# Designing a helical minibinder for an Rrf2 family regulator

The target is a transcriptional regulator of the Rrf2 family from Pseudomonadota. The site is largely helical, a stretch of hydrophobic side chains bordered by acidic ones, and the binder is a 77-residue minibinder with two helices.

Target sequence: MKLQKNTHLALCSVLEFAARPGTQLSAAEIAEKYRMSPHHLAKVLRTLGRAGLVRAARGAGGGYRFAGNTRRVTLMDVIELFEDISAPKSGVRRSGRRTKSEAGATAWEVEDAIGVVLLEIDEIAKATFRSITLETLLKLVARRRG

Starting binder: GPEDIIELAFEFFNFMKYIYRLAKKILRMLKLNEEGEEDGEDEEEEDEEIEKALSRLIRARKRAHRLNRRILDEASR

The two are predicted to dock like this:
């Protein structure tokens, strides 16, 4: 997987918490289920806590509870915590300085086309990931089990 | 299910990163072509490399669209 394991673990963890919003779940429980390092998961949970998606429970057992709103938290909200989804900046030319050589016009046209592709992919990804809420994901889990 | 959406999102995001890396590579090659105008024979090889990278970018774009459709389809089930 080229996506960071932190992102995958964060998504799975958030769904575990959101499925049981009143329940304290330990990092060890989640790490065992997904066969992940407890140390690694603790880092993930800290990031989720800073974002307000989970809250550390006070008391002897340690653990976390869901603190988000399943109708408002999206797939994008979780991914953005761990991934840089910014498209690279393309060289945008505003001046016609490249009219000196017609061969150079081909390179400029390729650069512009790359910029269009980058914007298109960025827009598609953001729109799609922002449209999928934790509530949507939870309903799919329930439907599969029924 | 949600596992399918998560898996598809991972695949799509990895493909986004691949597209971004490929785009950066092409832009770098275009800049080097402008600087190395006096290197005629290397220029032909670089142009072929640029064409290959552009072909990969176009194919990657098509696959990204297919993955996006699959994510939306899965989410609506």
């Amino acid at each position: 997987m080229k996506l960071q394991k932190n992102t995958h673990l964060a998504l799975c963890s958030v769904l575990e918490f959101a499925a049981r919003p009143g329940t304290q779940l330990s990092a060890a429980e989640i790490a065992e289920k997904y066969r992940m390092s407890p140390h690694h998961l603790a880092k993930v949970l800290r990031t989720l806590g800073r974002a307000g998606l989970v809250r550390a429970a006070r008391g002897a057992g340690g653990g976390y509870r869901f603190a988000g709103n399943t109708r408002r938290v999206t797939l994008m909200d979780v991914i953005e915590l761990f991934e840089d989804i910014s498209a690279p900046k393309s060289g945008v030319r505003r001046s016609g300085r490249r009219t000196k050589s017609e061969a150079g016009a081909t390179a400029w046209e390729v650069e512009d086309a790359i910029g269009v592709v980058l914007l298109e992919i960025d827009e598609i990804a953001k729109a799609t990931f922002r449209s999928i809420t934790l509530e949507t994901l939870l309903k799919l889990v329930a439907r599969r089990r029924g | 299910g949600p596992e399918d959406i998560i898996e598809l999102a991972f695949e799509f995001f990895n493909f986004m990163k691949y597209i971004y890396r490929l785009a950066k590579k092409i832009l770098r090659m275009l800049k080097l072509n402008e600087e190395g105008e006096e290197d005629g024979e290397d220029e032909e090889e670089e142009d072929e490399e640029i064409e290959k990278a552009l072909s990969r970018l176009i194919r990657a774009r098509k696959r990204a669209h297919r993955l996006n459709r699959r994510i939306l389809d899965e989410a609506s089930r």

All structures and effects on binding here come from computer prediction, and none is measured. Each variant is compared with the parent sequence, meaning the best design up to that point. Mutations are always in the binder.

## The middle of the interface

Q: What does p.Asn14Asp + p.Lys17Pro + p.Arg61Gln + p.Ala64Val do to the starting design?

A: Predicted binding is far weaker, and the variant is dropped. No reliable complex emerges, so only the old contacts can guide us. Binder Lys17 and Arg61 form salt bridges with target Glu83 and Glu120, and neither replacement keeps the positive charge. Proline also lacks the backbone NH that a helix needs and may distort helix 1. Any of these could matter, as could the mutations at positions 14 and 64, which only graze the target.

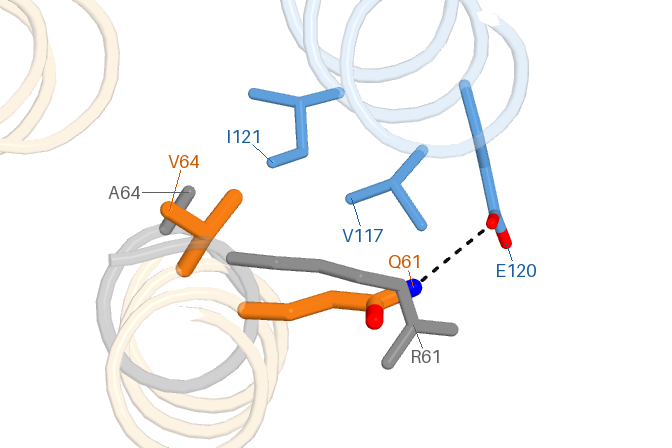
Binder p.Arg61Gln and p.Ala64Val beside target Val117, Glu120 and Ile121, with old side chains gray, new ones orange and target residues blue. Each close-up shows one of several predicted models, with close polar atoms joined by dashes; the description keeps to bonds found in a majority of the models.

Q: How does p.Pro2Ala + p.Tyr20Arg + p.Leu57Phe fare?

A: It is a better predicted binder and becomes the parent sequence. Binder Tyr20 lies against target Ala87, Pro88 and Leu118, whereas arginine keeps Ala87 and forms a salt bridge with Asp122. Phe57 extends the leucine's contact with target Val117 to Ile114 and Leu118. Ala2 retains target Leu137 but gives up Leu140 and Val141. Charge pairing and wider hydrophobic cover are both plausible sources of the gain, but they arrive together.

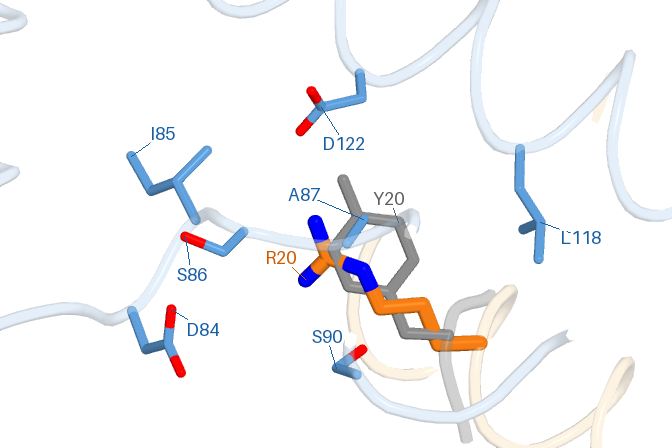
Binder p.Tyr20Arg with target Asp84, Ile85, Ala87, Leu118 and Asp122.

Q: What about lengthening an amide with p.Asn14Gln?

A: Predicted binding is about the same, so Asn14 stays. The side chain trades target Met1 for Gln4, while binder Phe10 gains Gln4 and loses Leu3 and Leu11. These exchanges near the target's N terminus appear to balance out.

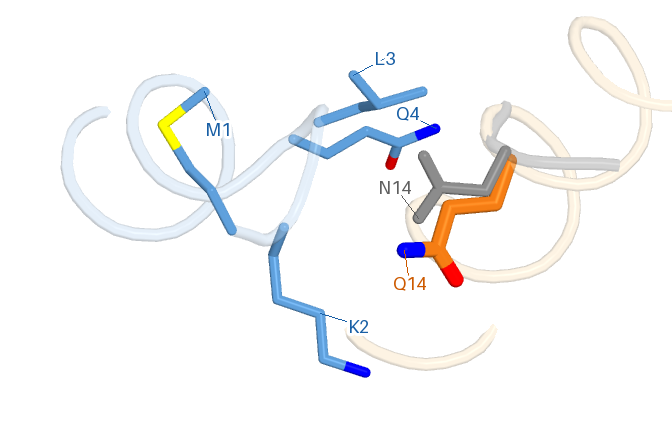
Binder p.Asn14Gln beside target Met1, Lys2, Leu3 and Gln4.

Q: One residue earlier, what follows from p.Phe13Leu?

A: This variant is predicted to bind more tightly, and Leu13 joins the parent sequence. Phenylalanine contacts target Ile79, Glu83 and Ile85; leucine contacts Ile79, Glu83 and Phe129. Nearby, binder Phe12 gains target Ile124, Phe15 gains Ile121, and Asn14 hydrogen-bonds to Gln4, although some other contacts lapse. The mutation is made alone, so it earns the credit. A smaller hydrophobic side chain may let helix 1 settle more snugly.

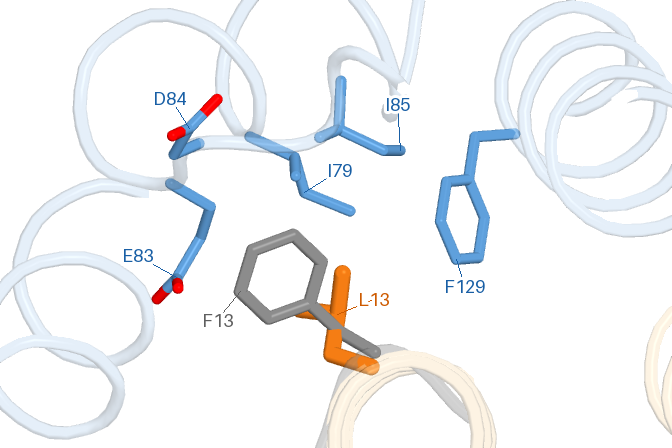
Binder p.Phe13Leu among target Ile79, Glu83, Asp84, Ile85 and Phe129.

## Along the hydrophobic face

Q: What happens with three added aromatics, p.Ile5Phe + p.Ala23Tyr + p.Ala75Trp?

A: The result is a much poorer predicted binder and is set aside. Each new residue does find partners. Phe5 adds target Ile132 and Leu140 to Leu137, Tyr23 adds Ser90, Ile114 and Gly115 to Leu118, and Trp75 hydrogen-bonds to Thr136. However, binder Ala9 loses target Phe129 and Leu27 loses Ile114. The added bulk may disturb the fit of the neighbours, so a longer list of contacts need not mean a better interface.

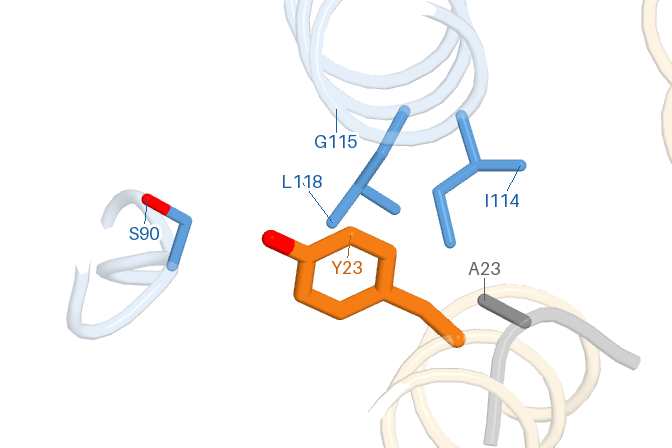
Binder p.Ala23Tyr with target Ser90, Ile114, Gly115 and Leu118.

Q: Where does p.Leu13Trp + p.Lys17Ile + p.Phe57Tyr + p.Ala64Met lead?

A: It is far inferior by the score, with no trustworthy placement on the target, and is discarded. Since leucine outperforms phenylalanine at binder position 13, tryptophan is plausibly too large for the space by target Ile79 and Phe129. The variant also removes a positive charge near target Glu83, brings a hydroxyl to the greasy patch around Val117 and enlarges the residue facing Ile121, so the blame cannot be assigned.

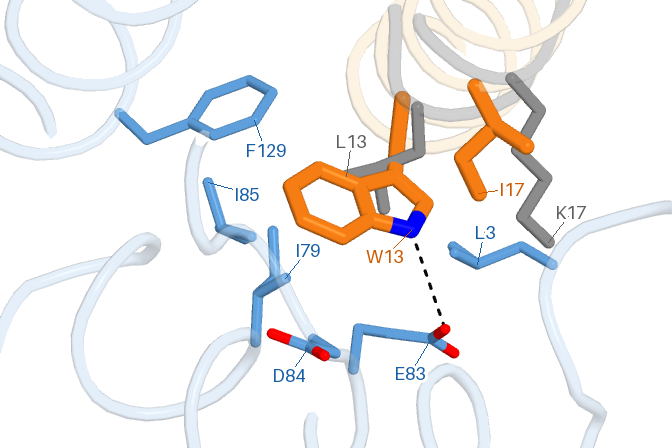
Binder p.Leu13Trp and p.Lys17Ile near target Ile79, Glu83, Ile85 and Phe129.

Q: What is the effect of p.Phe12Glu + p.Ile19Val + p.Arg61Lys + p.Ile71Val?

A: Predicted binding becomes much weaker, the complex cannot be modelled with confidence, and the parent sequence stands. Binder Phe12 covers target Ile124, Ala125 and Phe129. Burying a carboxylate against such residues is costly, which makes Glu12 the leading suspect. The other mutations are gentler: the valines trim hydrophobic side chains facing target Ile121 and Ile132, and lysine keeps a positive charge that could pair with Glu120.

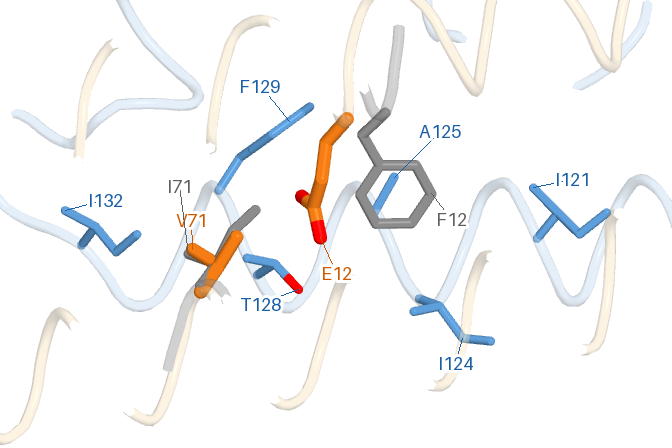
Binder p.Phe12Glu and p.Ile71Val with target Ile124, Ala125, Thr128, Phe129 and Ile132.

Q: And p.Phe12Met + p.Glu34Met + p.Glu74Asp?

A: This too is predicted to bind far more weakly, again without a dependable structure, and is not kept. Binder Glu34 and Glu74 only brush target Arg98 and Leu140, so suspicion falls on position 12. Methionine is hydrophobic, but its flexible chain may be a poor substitute for a flat ring. Aspartate, which favors helices less than glutamate, could also contribute.

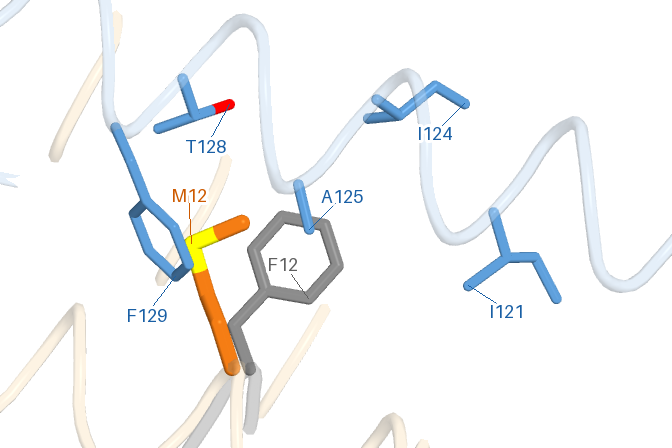
Binder p.Phe12Met facing target Ile121, Ile124, Ala125, Thr128 and Phe129.

## The end of helix 1 and the face of helix 2

Q: What does p.Glu38Gly do?

A: It leaves predicted binding essentially unchanged, and the parent sequence keeps Glu38. Neither residue has a lasting contact with the target, which probably explains the indifference.

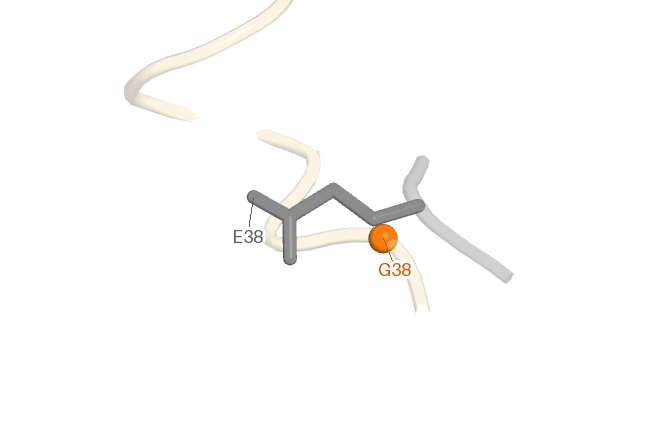
Binder p.Glu38Gly, with no target residue near enough to be drawn.

Q: How does p.Asn33Arg + p.Glu34Leu + p.Phe57Leu + p.Asn68Ser compare?

A: Predicted binding is stronger, and all four mutations enter the parent sequence. Ser68 keeps the asparagine's hydrogen bond to target Thr128 and now rests against that residue instead of Ile124. Leu34 lightly touches target Ala103 and Ala107, while position 33 stays clear of the target. Binder Leu30 gains Ala107 and Leu72 regains Thr128. Position 57 returns to leucine and gives up target Leu118, so the ring there is evidently dispensable. Closer seating at both ends may explain the gain, though no mutation is isolated.

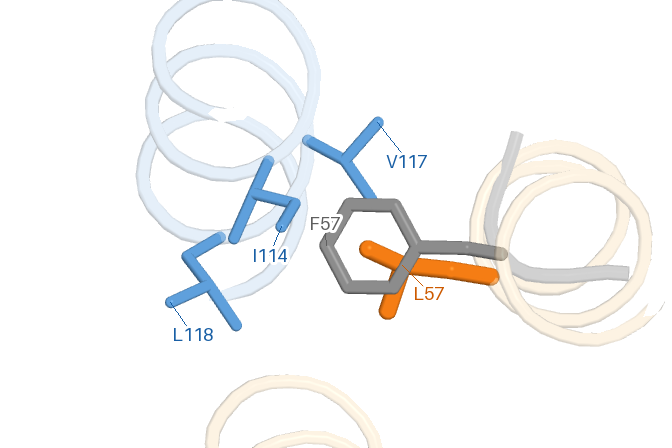
Binder p.Phe57Leu against target Ile114, Val117 and Leu118.

## The N-terminal half of helix 1 and its neighbours

Q: What comes of p.Ala2Met + p.Phe12Ser + p.Met16Val + p.Ile71Phe?

A: It is a far poorer predicted binder, with an uncertain position on the target, and is abandoned. Serine is too small and polar to cover the patch that binder Phe12 occupies. Valine shortens the side chain reaching target Asp122 and Ala125, while Phe71 and Met2 add bulk near Ile132 and Leu137. Losing the ring at position 12 is a likely cause, though an unproven one.

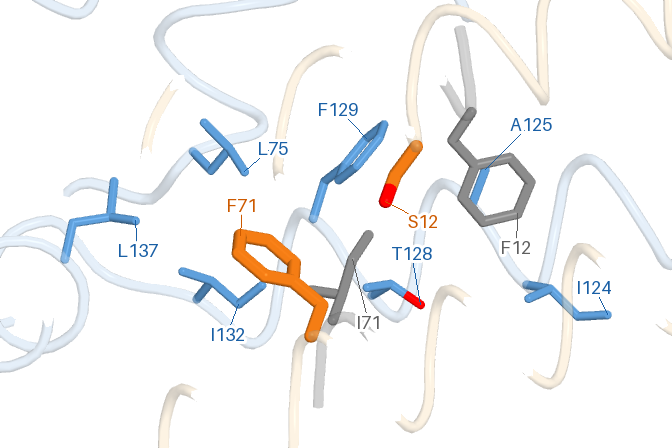
Binder p.Ile71Phe and p.Phe12Ser with target Ile124, Ala125, Thr128, Phe129 and Ile132.

Q: What about p.Gly1Ser + p.Phe10Ile + p.Leu34Glu?

A: By the score it is level with the parent sequence, which is retained. Ile10 keeps the phenylalanine's contacts with target Thr7 and His8 and adds Gln4, so an aromatic seems unnecessary here. Ser1 meets target Arg144, and Glu34 has no persistent partner. Unless opposing effects cancel, Leu34 contributes little to the earlier gain.

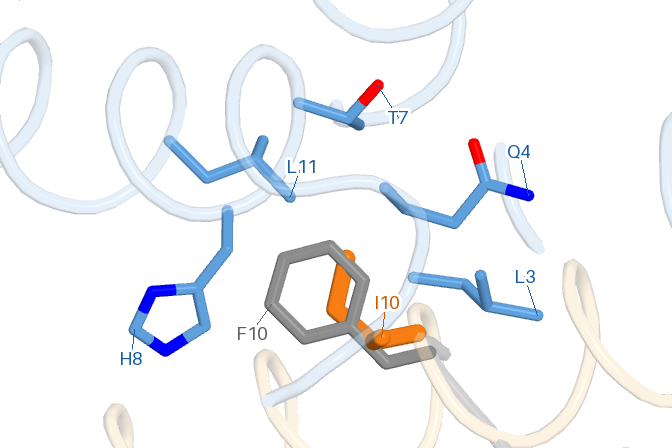
Binder p.Phe10Ile beside target Leu3, Gln4, Thr7, His8 and Leu11.

Q: What results from p.Ala2Thr + p.Phe12Tyr + p.Ser68Arg + p.Glu74Asp?

A: The variant is greatly inferior by the score and goes no further. The contacts do not readily explain this. Tyr12 keeps the phenylalanine's partners and hydrogen-bonds to the backbone of target Ile121, Thr2 bonds to the backbone of Leu137, and Asp74 still just skims Leu140. However, Arg68 loses the hydrogen bond to target Thr128, and binder Ile71 loses Ile132. A hydroxyl and a long charged chain may both be awkward beside the hydrophobic Ile124.

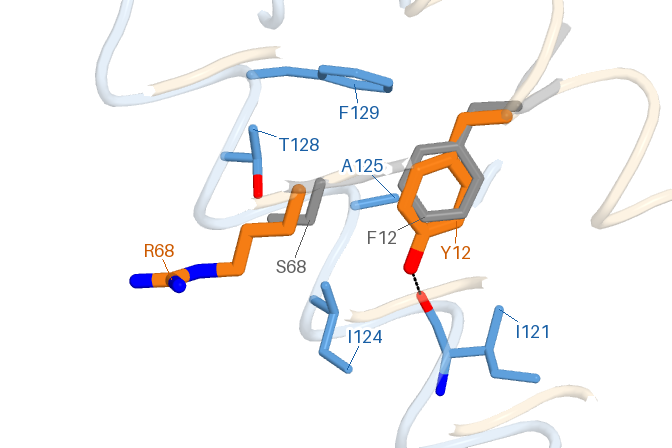
Binder p.Phe12Tyr and p.Ser68Arg with target Ile121, Ile124, Ala125, Thr128 and Phe129.

Q: How does p.Ile6Tyr + p.Ile19Val + p.Ile26Thr turn out?

A: It is predicted to bind about as tightly as the parent sequence and is not adopted. Tyr6 keeps target Leu11, hydrogen-bonds to its backbone, and reaches Leu75 and Leu137. The smaller Val19 and Thr26 still meet target Ile121 and Ile114, but binder Ala2 loses Leu137 and Leu57 loses Val117. Gains and losses may offset each other. Val19 being tolerated here also suggests that it is not the main problem in the Glu12 variant.

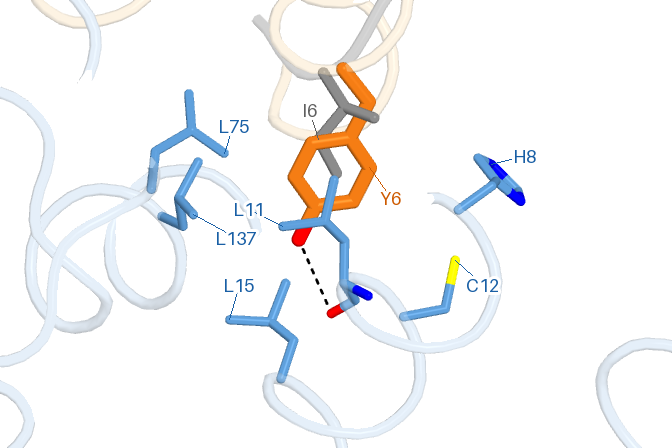
Binder p.Ile6Tyr among target His8, Leu11, Cys12, Leu15, Leu75 and Leu137.

## Around the rim of the site

Q: What does a positive charge do in p.Leu27Lys?

A: Predicted binding hardly moves, and Leu27 remains. Leucine contacts target Glu111 and Ile114, while lysine keeps only Ile114 and forms no salt bridge with Glu111. Its hydrocarbon stem can presumably stand in for leucine, but a nearby acid does not guarantee an ion pair.

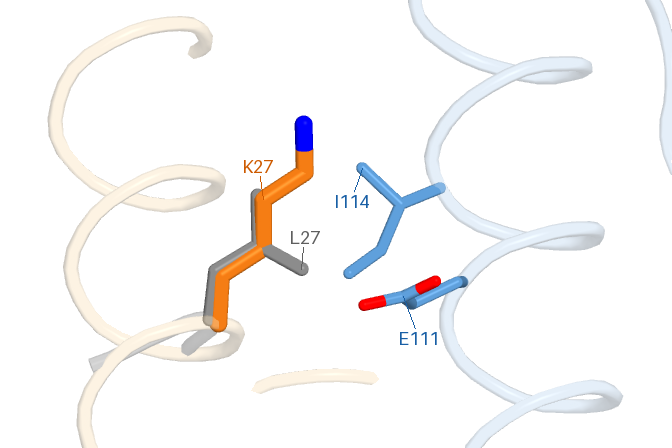
Binder p.Leu27Lys beside target Glu111 and Ile114.

Q: One helical turn along, what about p.Leu30Met?

A: It is an equally good predicted binder, so nothing is changed. Both side chains rest on target Ala107 and Val110, a patch that seems to accept either hydrophobic shape.

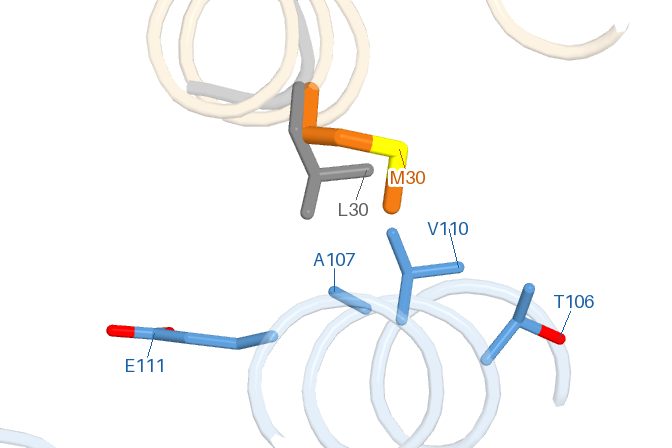
Binder p.Leu30Met with target Thr106, Ala107, Val110 and Glu111.

Q: What happens near the binder's C terminus with p.Glu74Leu?

A: There is no clear difference in predicted binding, and Glu74 stays. Like glutamate, leucine only grazes target Leu140, probably from too far away for its hydrophobicity to help. Elsewhere, binder Ala75 gains target Ile132 and Leu30 loses Ala107.

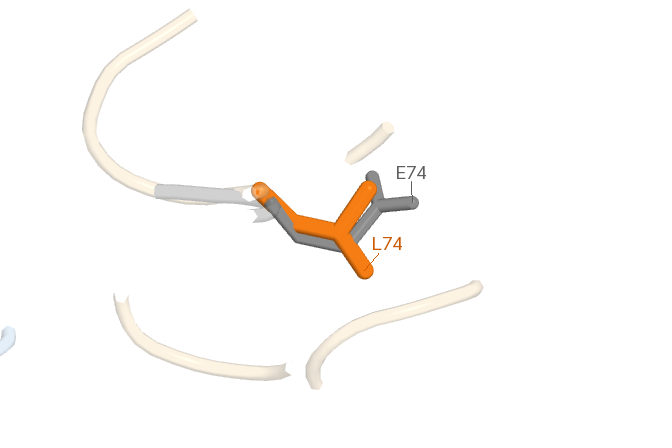
Binder p.Glu74Leu, with no target residue close enough to appear.

Q: What is the outcome of p.Phe10Ile + p.Arg20Tyr + p.Met29Leu + p.Ser76Ala?

A: The variant ties with the parent sequence by the score and does not replace it. Arg20 has a salt bridge with target Asp122 and a hydrogen bond to the backbone of Asp84. Tyrosine instead hydrogen-bonds to Asp122 and the backbone of Ile85, and lies against Pro88 and Leu118. Ile10 again adds target Gln4, and positions 29 and 76 stay off the interface. The two residues at position 20 look like comparable solutions, which cautions against crediting the earlier gain to the salt bridge alone.

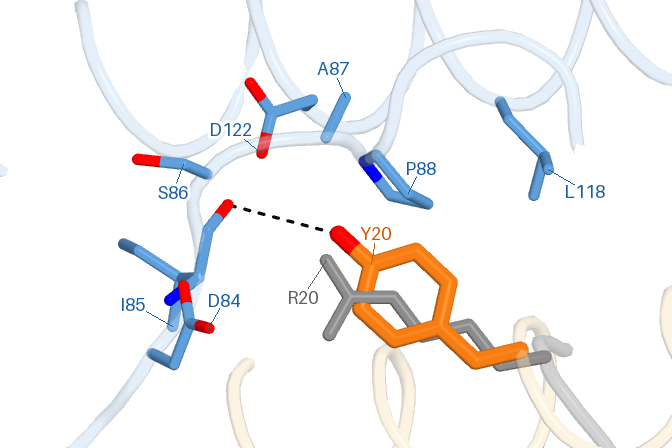
Binder p.Arg20Tyr with target Asp84, Ile85, Pro88, Leu118 and Asp122.

## The whole interface

The best design overall differs from the start by p.Pro2Ala + p.Phe13Leu + p.Tyr20Arg + p.Asn33Arg + p.Glu34Leu + p.Asn68Ser. It is a far better predicted binder than the starting design, and its interface is modelled with confidence.

Final binder: GAEDIIELAFEFLNFMKYIRRLAKKILRMLKLRLEGEEDGEDEEEEDEEIEKALSRLIRARKRAHRLSRRILDEASR

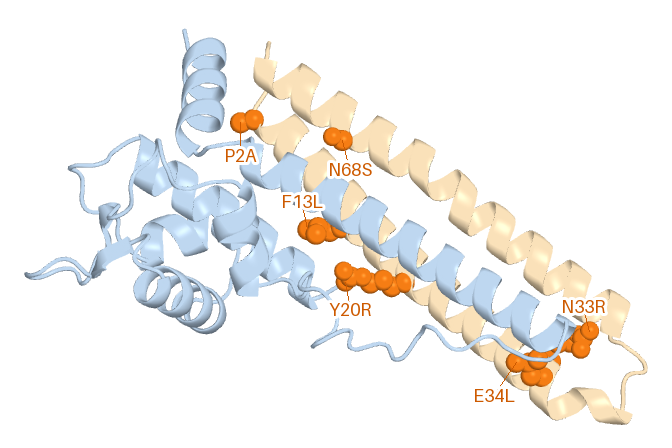
The final complex, with the target pale blue, the binder pale orange and the side chains that differ from the start as orange spheres.

The predictions favor a close-fitting hydrophobic face along the target helix from Ala107 to Phe129. At its heart, binder Phe12 covers target Ile124, Ala125 and Phe129. Every variant replacing it is a much poorer predicted binder, although none changes it alone. Beside it, position 13 prefers leucine to phenylalanine, the clearest single result. Medium-sized, mostly hydrophobic side chains at binder positions 19, 26, 27, 30 and 57 continue the face over target Ile121, Val117, Ile114 and Val110, with some freedom of shape.

Around this core, the favored design pairs binder Lys17 and Arg61 with target Glu83 and Glu120. Position 20 suits arginine or tyrosine, either able to bond to target Asp122, and a small hydrogen-bonding serine at position 68 meets target Thr128.

The predictions argue against replacing Phe12, putting proline in the middle of helix 1, or crowding several bulky residues into the interface, though these warnings all rest on combined mutations. Changes at the rim mostly make little predicted difference, and extra contacts alone are no reason to keep a mutation.